# Designing a minibinder for bacterial acylphosphatase

The edge of a beta sheet poses a mixed chemical problem. On this bacterial acylphosphatase, backbone groups available for hydrogen bonding lie among aromatic rings and charged side chains. A binder has to meet them in the right geometry while making up for the water it displaces.

The target sequence is: MCRLIAIVRGRVQGVGYRMFVLEHAQRLGLTGYVRNLPDGEVEVVAEGREEALQSLLTYLHRGPLGAIVREVETYWSEPTGAFDRFFIAR

The starting minibinder, 68 residues long, is: IPESQRRYLTVYAPSGEIEEFVYGASALAEARAKRREILRANPGSVVRISRRKPDRAARRRRERRLAQ

A model of the two together, with the target as the first chain:
Amino acid sequence: MCRLIAIVRGRVQGVGYRMFVLEHAQRLGLTGYVRNLPDGEVEVVAEGREEALQSLLTYLHRGPLGAIVREVETYWSEPTGAFDRFFIAR
Amino acid sequence: IPESQRRYLTVYAPSGEIEEFVYGASALAEARAKRREILRANPGSVVRISRRKPDRAARRRRERRLAQ
Repeated sequence: MCRLIAIVRGRVQGVGYRMFVLEHAQRLGLTGYVRNLPDGEVEVVAEGREEALQSLLTYLHRGPLGAIVREVETYWSEPTGAFDRFFIAR
Repeated sequence: IPESQRRYLTVYAPSGEIEEFVYGASALAEARAKRREILRANPGSVVRISRRKPDRAARRRRERRLAQ
């Protein structure tokens, strides 16, 4: 079990990126959230099995059609257990 | 390692100590193995992985994330 915080930079807002993340994170059994940041980035906070987090990270680097992902910066740490589902946050 | 291929792994210990490693894009499996080793051996540490060296803004982002 692990915690991932990913900061996604590029043309990633207004292109369906959060819905793309939600669908994959839920299918992978991850908990946490995704949200738009004021500076145009997308923040993903996910907890779960390391293998599932790596799979999600692969999706984050790709994104949906229309997205251009220039960088994904990651922070890895112990899980907090703070989430019971994966959701889009404000 | 050419700059375009670099990946920076930064370890932030609970003590405040900072340790840095550089990996090539072809050595990501080694970077992942190092991350696992660090987190297993040092609970409470945070491992950052990015194409860019840490800067003041990256530190503030980490601090905000950890405060949640």

Every structure and every change in binding described here comes from computation, with nothing measured at the bench.

At the start, the binder's third strand runs alongside the target's sheet, with binder V47 and I49 making backbone hydrogen bonds to target W76 and T74. The binder's first helix reaches target E50, Q54 and W76, and its second helix touches target Y75. Each round mutates the working design, meaning the best binder so far, and is judged against it.

1. What does S45->I/V47->I do to the starting design? It is predicted to be strongly deleterious, and the start remains the working design. Binder S45, in a loop, only grazes target W76 and S77, while V47 pairs with W76 through its backbone. Both mutations add bulk near the beginning of the paired strand, but the variant cannot be placed reliably on the target, so contacts cannot explain the loss.

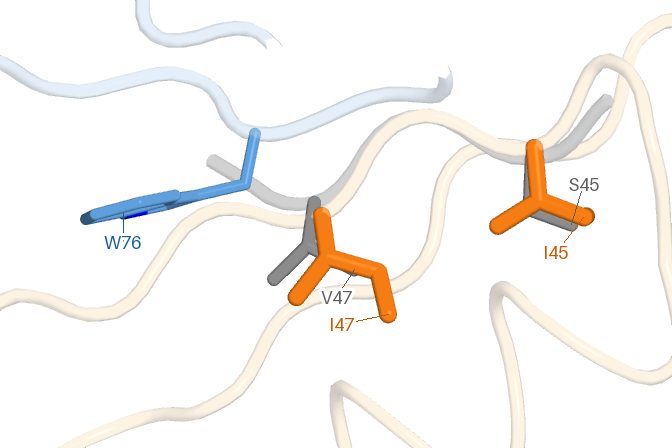
S45->I and V47->I near target W76, with old side chains in gray, new ones in orange and target residues in blue. Each close-up shows one of several predicted models, with close polar atoms joined by dashes; only those that persist from model to model count as bonds in the text.

2. How does R32->I/R65->I fare? It ranks higher and becomes the working design. In the binder's first helix, I32 gives up most of the arginine's contact with target Q54. In the second, where R65 has no lasting partner, I65 settles against target I5 and Y75. Binder R64 also gains a salt bridge to target E43, and binder Q68 a hydrogen bond to target R3. Covering a nonpolar patch plausibly drives the gain, though neither mutation is tested alone.

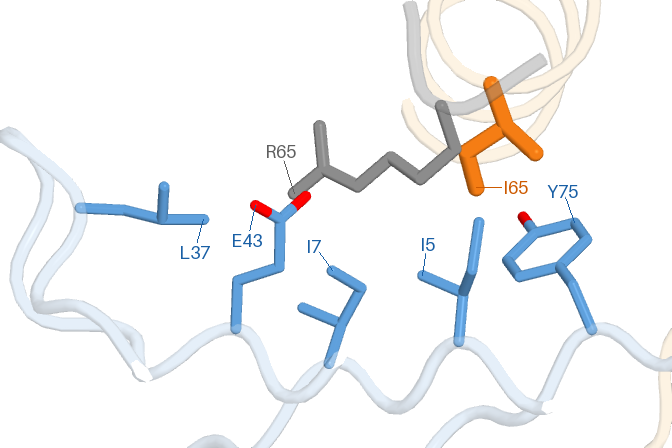
R65->I beside target I5, I7, L37, E43 and Y75.

3. Does A31->I/S50->T change the picture? The pair is predicted to be neutral and is not kept. Binder position 31 makes no sustained contact as either alanine or isoleucine. On the strand, T50 still rests against target E73 but lacks the serine's hydrogen bond to target E71. That bond may be worth little, or new contacts elsewhere may offset its loss.

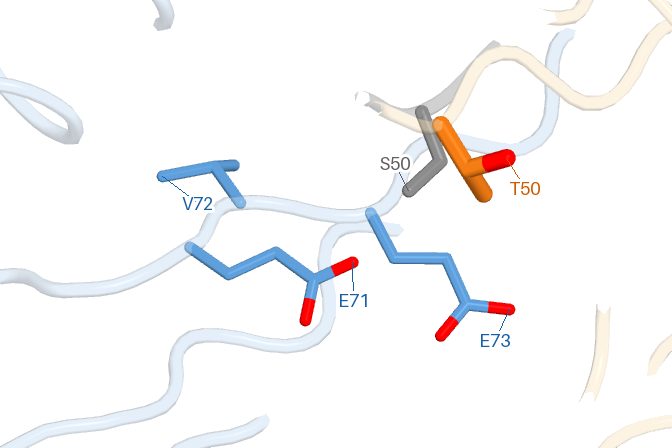
S50->T opposite target E71, V72 and E73.

4. What follows from L39->P/I65->S? Predicted binding is much weaker, so both mutations are dropped. Binder L39 lies against target W76 and S77, whereas proline reaches only S77 and may also distort the helix. Binder S65 trades packing against target I5 and Y75 for a hydrogen bond to target E43. Uncovering nonpolar surface is a likely cost at either site.

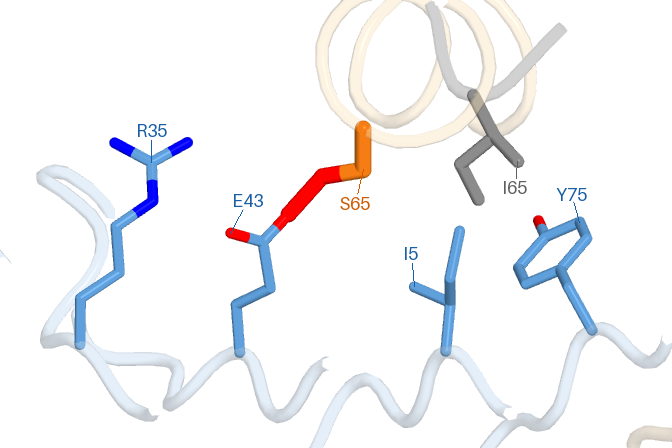
I65->S among target I5, R35, E43 and Y75.

5. Where does I32->V/R48->A land? It ranks lower, leaving the working design unchanged. Binder V32, like the isoleucine, hardly reaches the target. Binder R48, however, lies across target E73 and Y75 and forms a salt bridge with E73, while alanine keeps only the Y75 contact. Neighboring strand contacts also disappear, suggesting that the long, positive side chain helps seat this stretch.

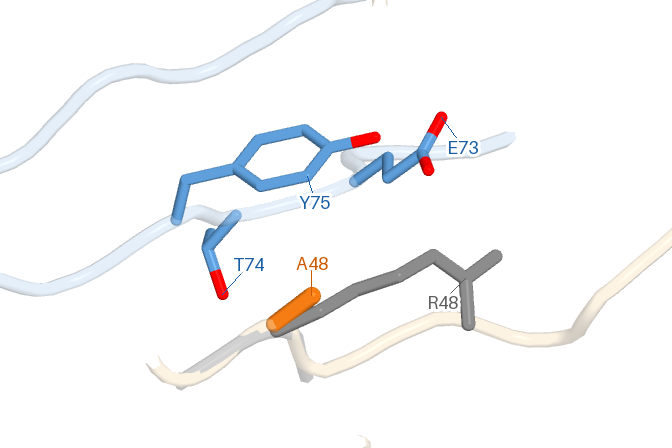
R48->A across from target E73, T74 and Y75.

6. What about R48->V/R64->H? This pair is expected to hurt badly and is set aside. Binder V48 still touches target E73 and Y75 but has no charge to offer the glutamate. Binder H64 loses the salt bridge to target E43, although it also escapes the like charge of target R35. Lost charge pairing may explain the drop, but the two positions cannot be separated here.

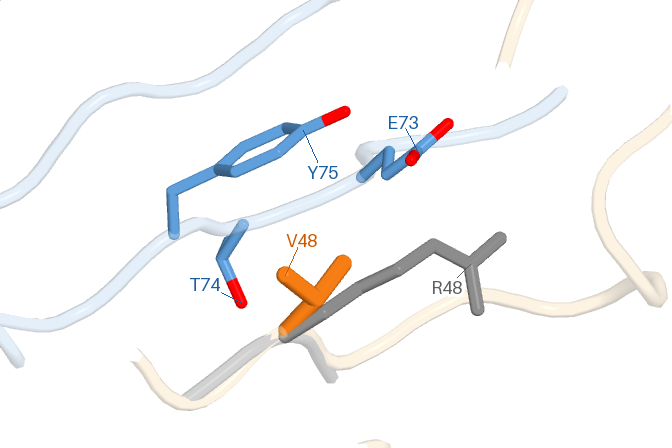
R48->V with target E73, T74 and Y75.

7. How does the design respond to P43->N/I49->N? It ranks far lower, and neither mutation is retained. In the working design, binder P43 leans on target E78, while I49 hydrogen-bonds through its backbone to target T74 and touches W76. Asparagine could loosen the loop and is less suited to a strand than isoleucine. That remains conjecture, because the variant yields no trustworthy bound structure.

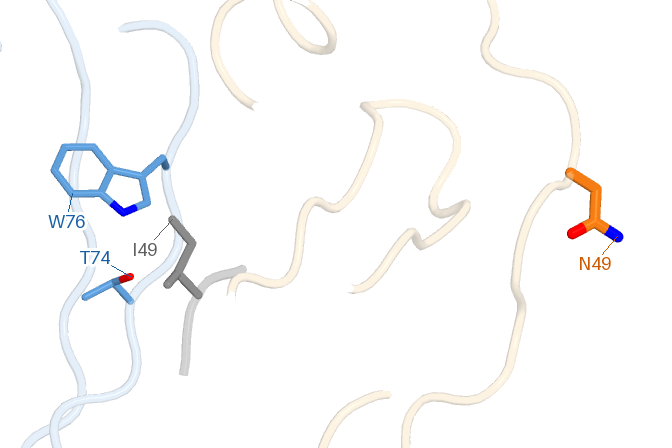
I49->N near target T74 and W76, with the variant laid onto the working design's pose.

8. What does S45->T do on its own? Predicted binding is weaker, so serine stays. Either residue in this binder loop merely brushes target W76 and S77, and the one new contact is distant, with binder R52 nearing the like charge of target R9. The local contacts do not explain the result. Together with round 1, it may mean that the loop accommodates larger side chains poorly.

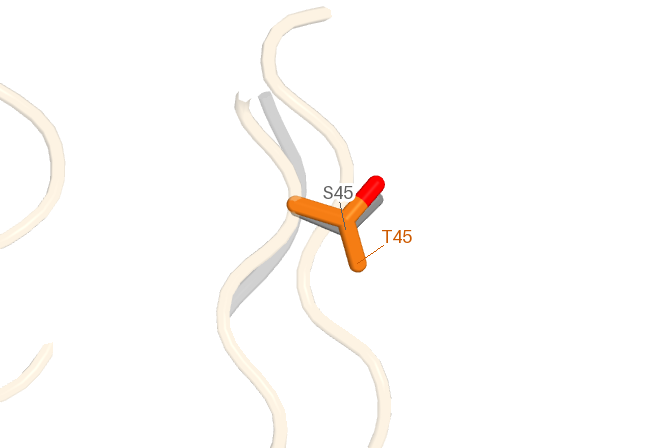
S45->T, with no target residue close enough to be drawn.

9. What is the effect of R61->Q? It is predicted to be beneficial and joins the working design. In the second helix, binder R61 contacts target I7 and Y75 and forms a salt bridge with E73, but sits close to the positive target R9. Glutamine keeps the I7 contact and hydrogen-bonds to target R9 and E41. Replacing repulsion with neutral polar contacts appears to outweigh the lost salt bridge.

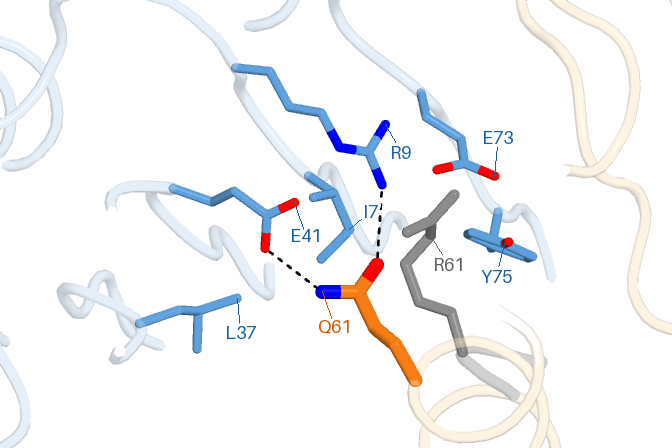
R61->Q amid target I7, R9, E41, E73 and Y75.

10. How does V47->I/Q61->L compare? It ranks far below the working design and is discarded. Binder I47 preserves the backbone bond to target W76. Binder L61 lies against target I7 and Y75, but its side chain cannot make glutamine's hydrogen bonds to R9 and E41. Leucine may suit those charged neighbors poorly, although V47->I, also present in round 1, could be responsible too.

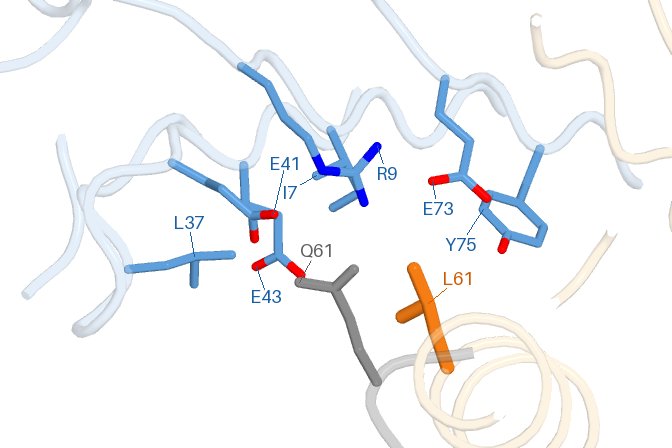
Q61->L surrounded by target I7, R9, E41, E73 and Y75.

11. What happens with L39->K/P43->E? The combination is predicted to be strongly deleterious and goes no further. Binder K39 abandons leucine's contacts with target W76 and S77 for target C2, the M1 backbone and a salt bridge to E78. The binder's new glutamate touches target E78, as proline does, but brings a like charge. The added polar contacts may not repay exposing the tryptophan or losing proline's rigidity.

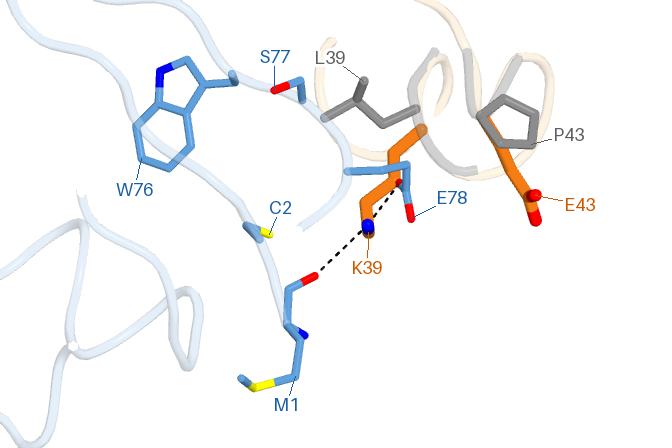
L39->K and P43->E near target M1, C2, W76, S77 and E78.

12. Where does S45->L/L66->Y rank? Lower, so the working design stands. Binder L45 remains at the fringe of target W76 and S77. Binder L66 only skims target Y75, whereas tyrosine spreads over target I5, I7, E43 and Y75 and hydrogen-bonds to E43. The binder shifts, however, and its L39, R48 and I49 each lose some packing. A richer local contact may come at the expense of the overall fit, and the loop mutation may carry its own cost.

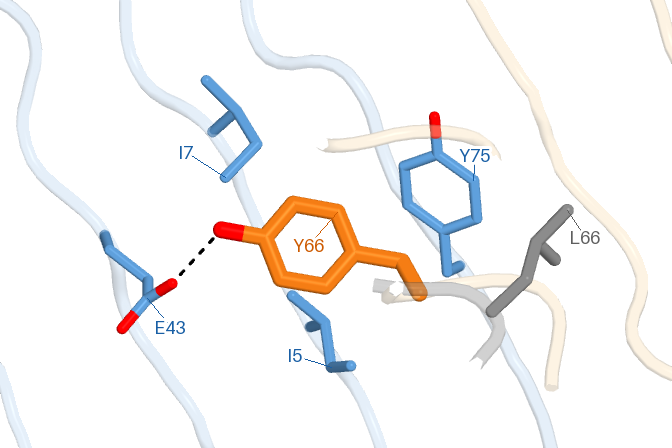
L66->Y against target I5, I7, E43 and Y75.

13. What comes of I32->H/R62->A? Predicted binding is stronger, and both mutations are carried forward. Where binder I32 scarcely meets the target, histidine hydrogen-bonds to target Q54 and rests against W76, a natural pairing for a polar aromatic ring. Binder A62 gives up most of the arginine's contact with target Y75, while binder Q61 moves onto that ring and away from target I7 and R9. The histidine is an appealing explanation, but either mutation could contribute.

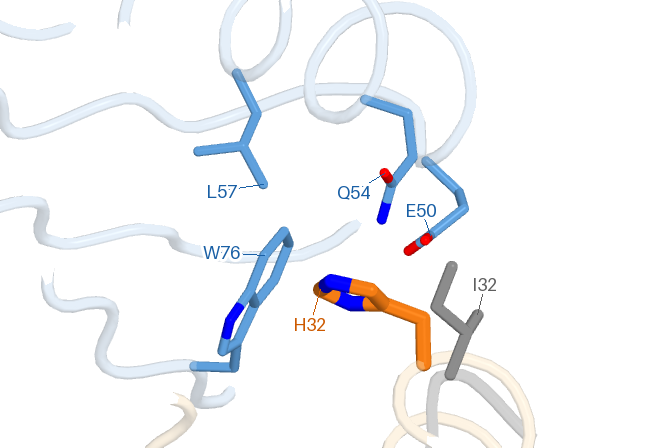
I32->H beside target E50, Q54, L57 and W76.

14. How does L39->W/R51->D turn out? It is expected to hurt and is not adopted. Binder W39 keeps leucine's contacts with target W76 and S77 and adds C2, but binder P43 comes away from target E78. Binder R51 makes only glancing contact with target R70, while aspartate puts a negative charge near target E71. Crowding, repulsion or both could account for the decline.

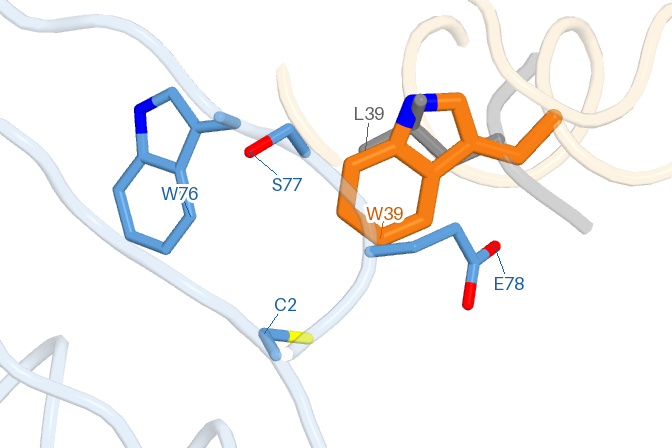
L39->W next to target C2, W76, S77 and E78.

15. What does V47->F do? It ranks about level with the working design, which keeps its valine. Binder F47 maintains the backbone bond to target W76 and adds side-chain packing there, but binder L39 loses touch with target W76 and S77. This looks like one contact traded for another. It also suggests that size alone at position 47 does not explain rounds 1 and 10.

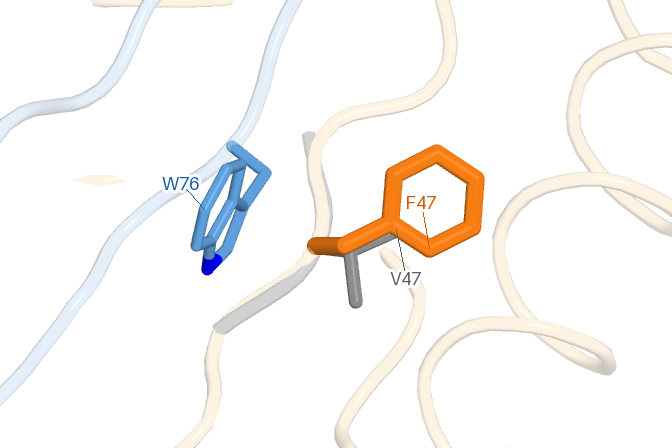
V47->F alongside target W76.

16. What is the result of R48->L/I49->A? Predicted binding is far weaker, and the pair is left behind. Binder L48 covers target E73 and Y75 without the arginine's salt bridge. Binder A49 stays paired with the backbone of target T74 but loses a further hydrogen bond to that residue. The missing charge fits rounds 5 and 6, and alanine's lower preference for strands may add to the damage.

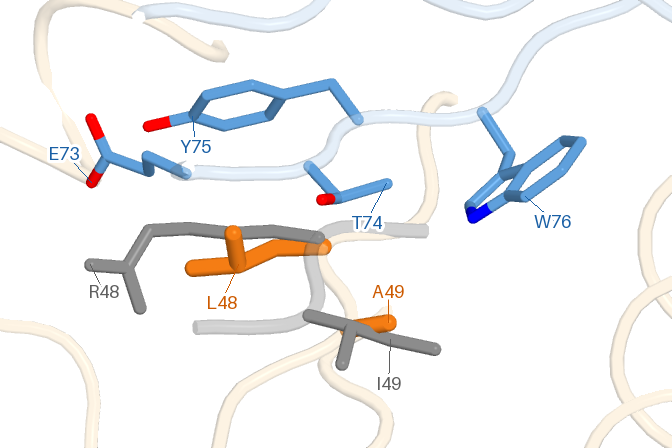
R48->L and I49->A opposite target E73, T74, Y75 and W76.

17. How does R35->V/R48->D perform? It ranks much lower, and the working design is unchanged. Binder V35 still touches target W76 but cannot form the arginine's salt bridge to target E50, and binder R36 loses its own bridge to E50. Binder D48 stays against target E73 and Y75, now facing the glutamate with a like charge. Both mutations plausibly spoil the match to the target's acidic residues.

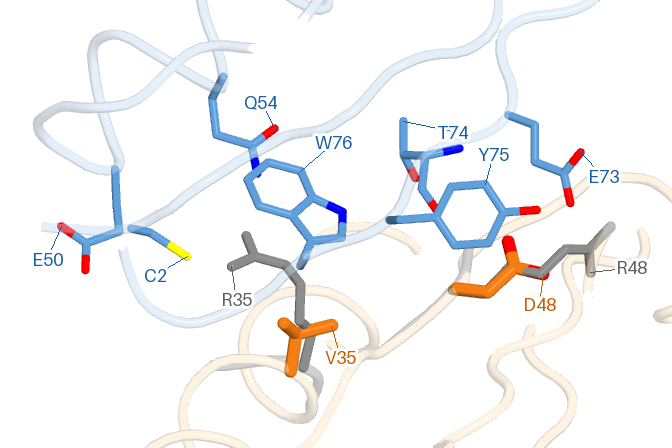
R35->V and R48->D with target E50, Q54, E73, Y75 and W76.

The best design overall is the one from round 13, which differs from the start by R32->H/R61->Q/R62->A/R65->I. It ranks far higher than the start, and its interface is predicted with confidence.

Its sequence is: IPESQRRYLTVYAPSGEIEEFVYGASALAEAHAKRREILRANPGSVVRISRRKPDRAARRQAERILAQ

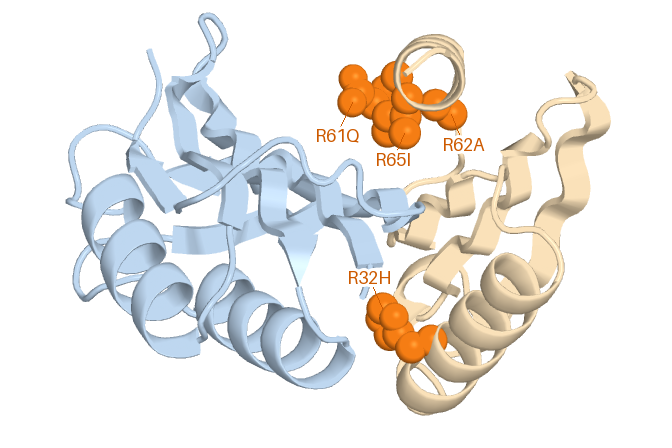
The whole final complex, with the target in pale blue, the binder in pale orange and side chains that differ from the start as orange spheres.

The predictions favor a binder strand paired with target T74 and W76 through binder positions 49 and 47. Isoleucine is the best residue tried at 49, while 47 accepts valine or phenylalanine. Between them, arginine at 48 supplies both packing against target Y75 and a charge partner for E73. Every variant that replaces it ranks lower, though each carries another mutation. Binder R35 and R36 similarly meet target E50, and binder R52 meets target E71.

On the flanking helices, the favored binder has medium-sized nonpolar side chains, with leucine at 39 over target W76 and isoleucine at 65 over target I5 and Y75. Where the surface mixes polar and nonpolar groups, it has polar ones: histidine at 32, which arrives together with alanine at 62, and glutamine at 61, the only gain traced to a single mutation.

The predictions argue against acidic residues near target E71 and E73, against arginine at binder 61 beside target R9, and against enlarging binder S45. They also give little reason to add a large aromatic side chain where its new contacts displace existing ones.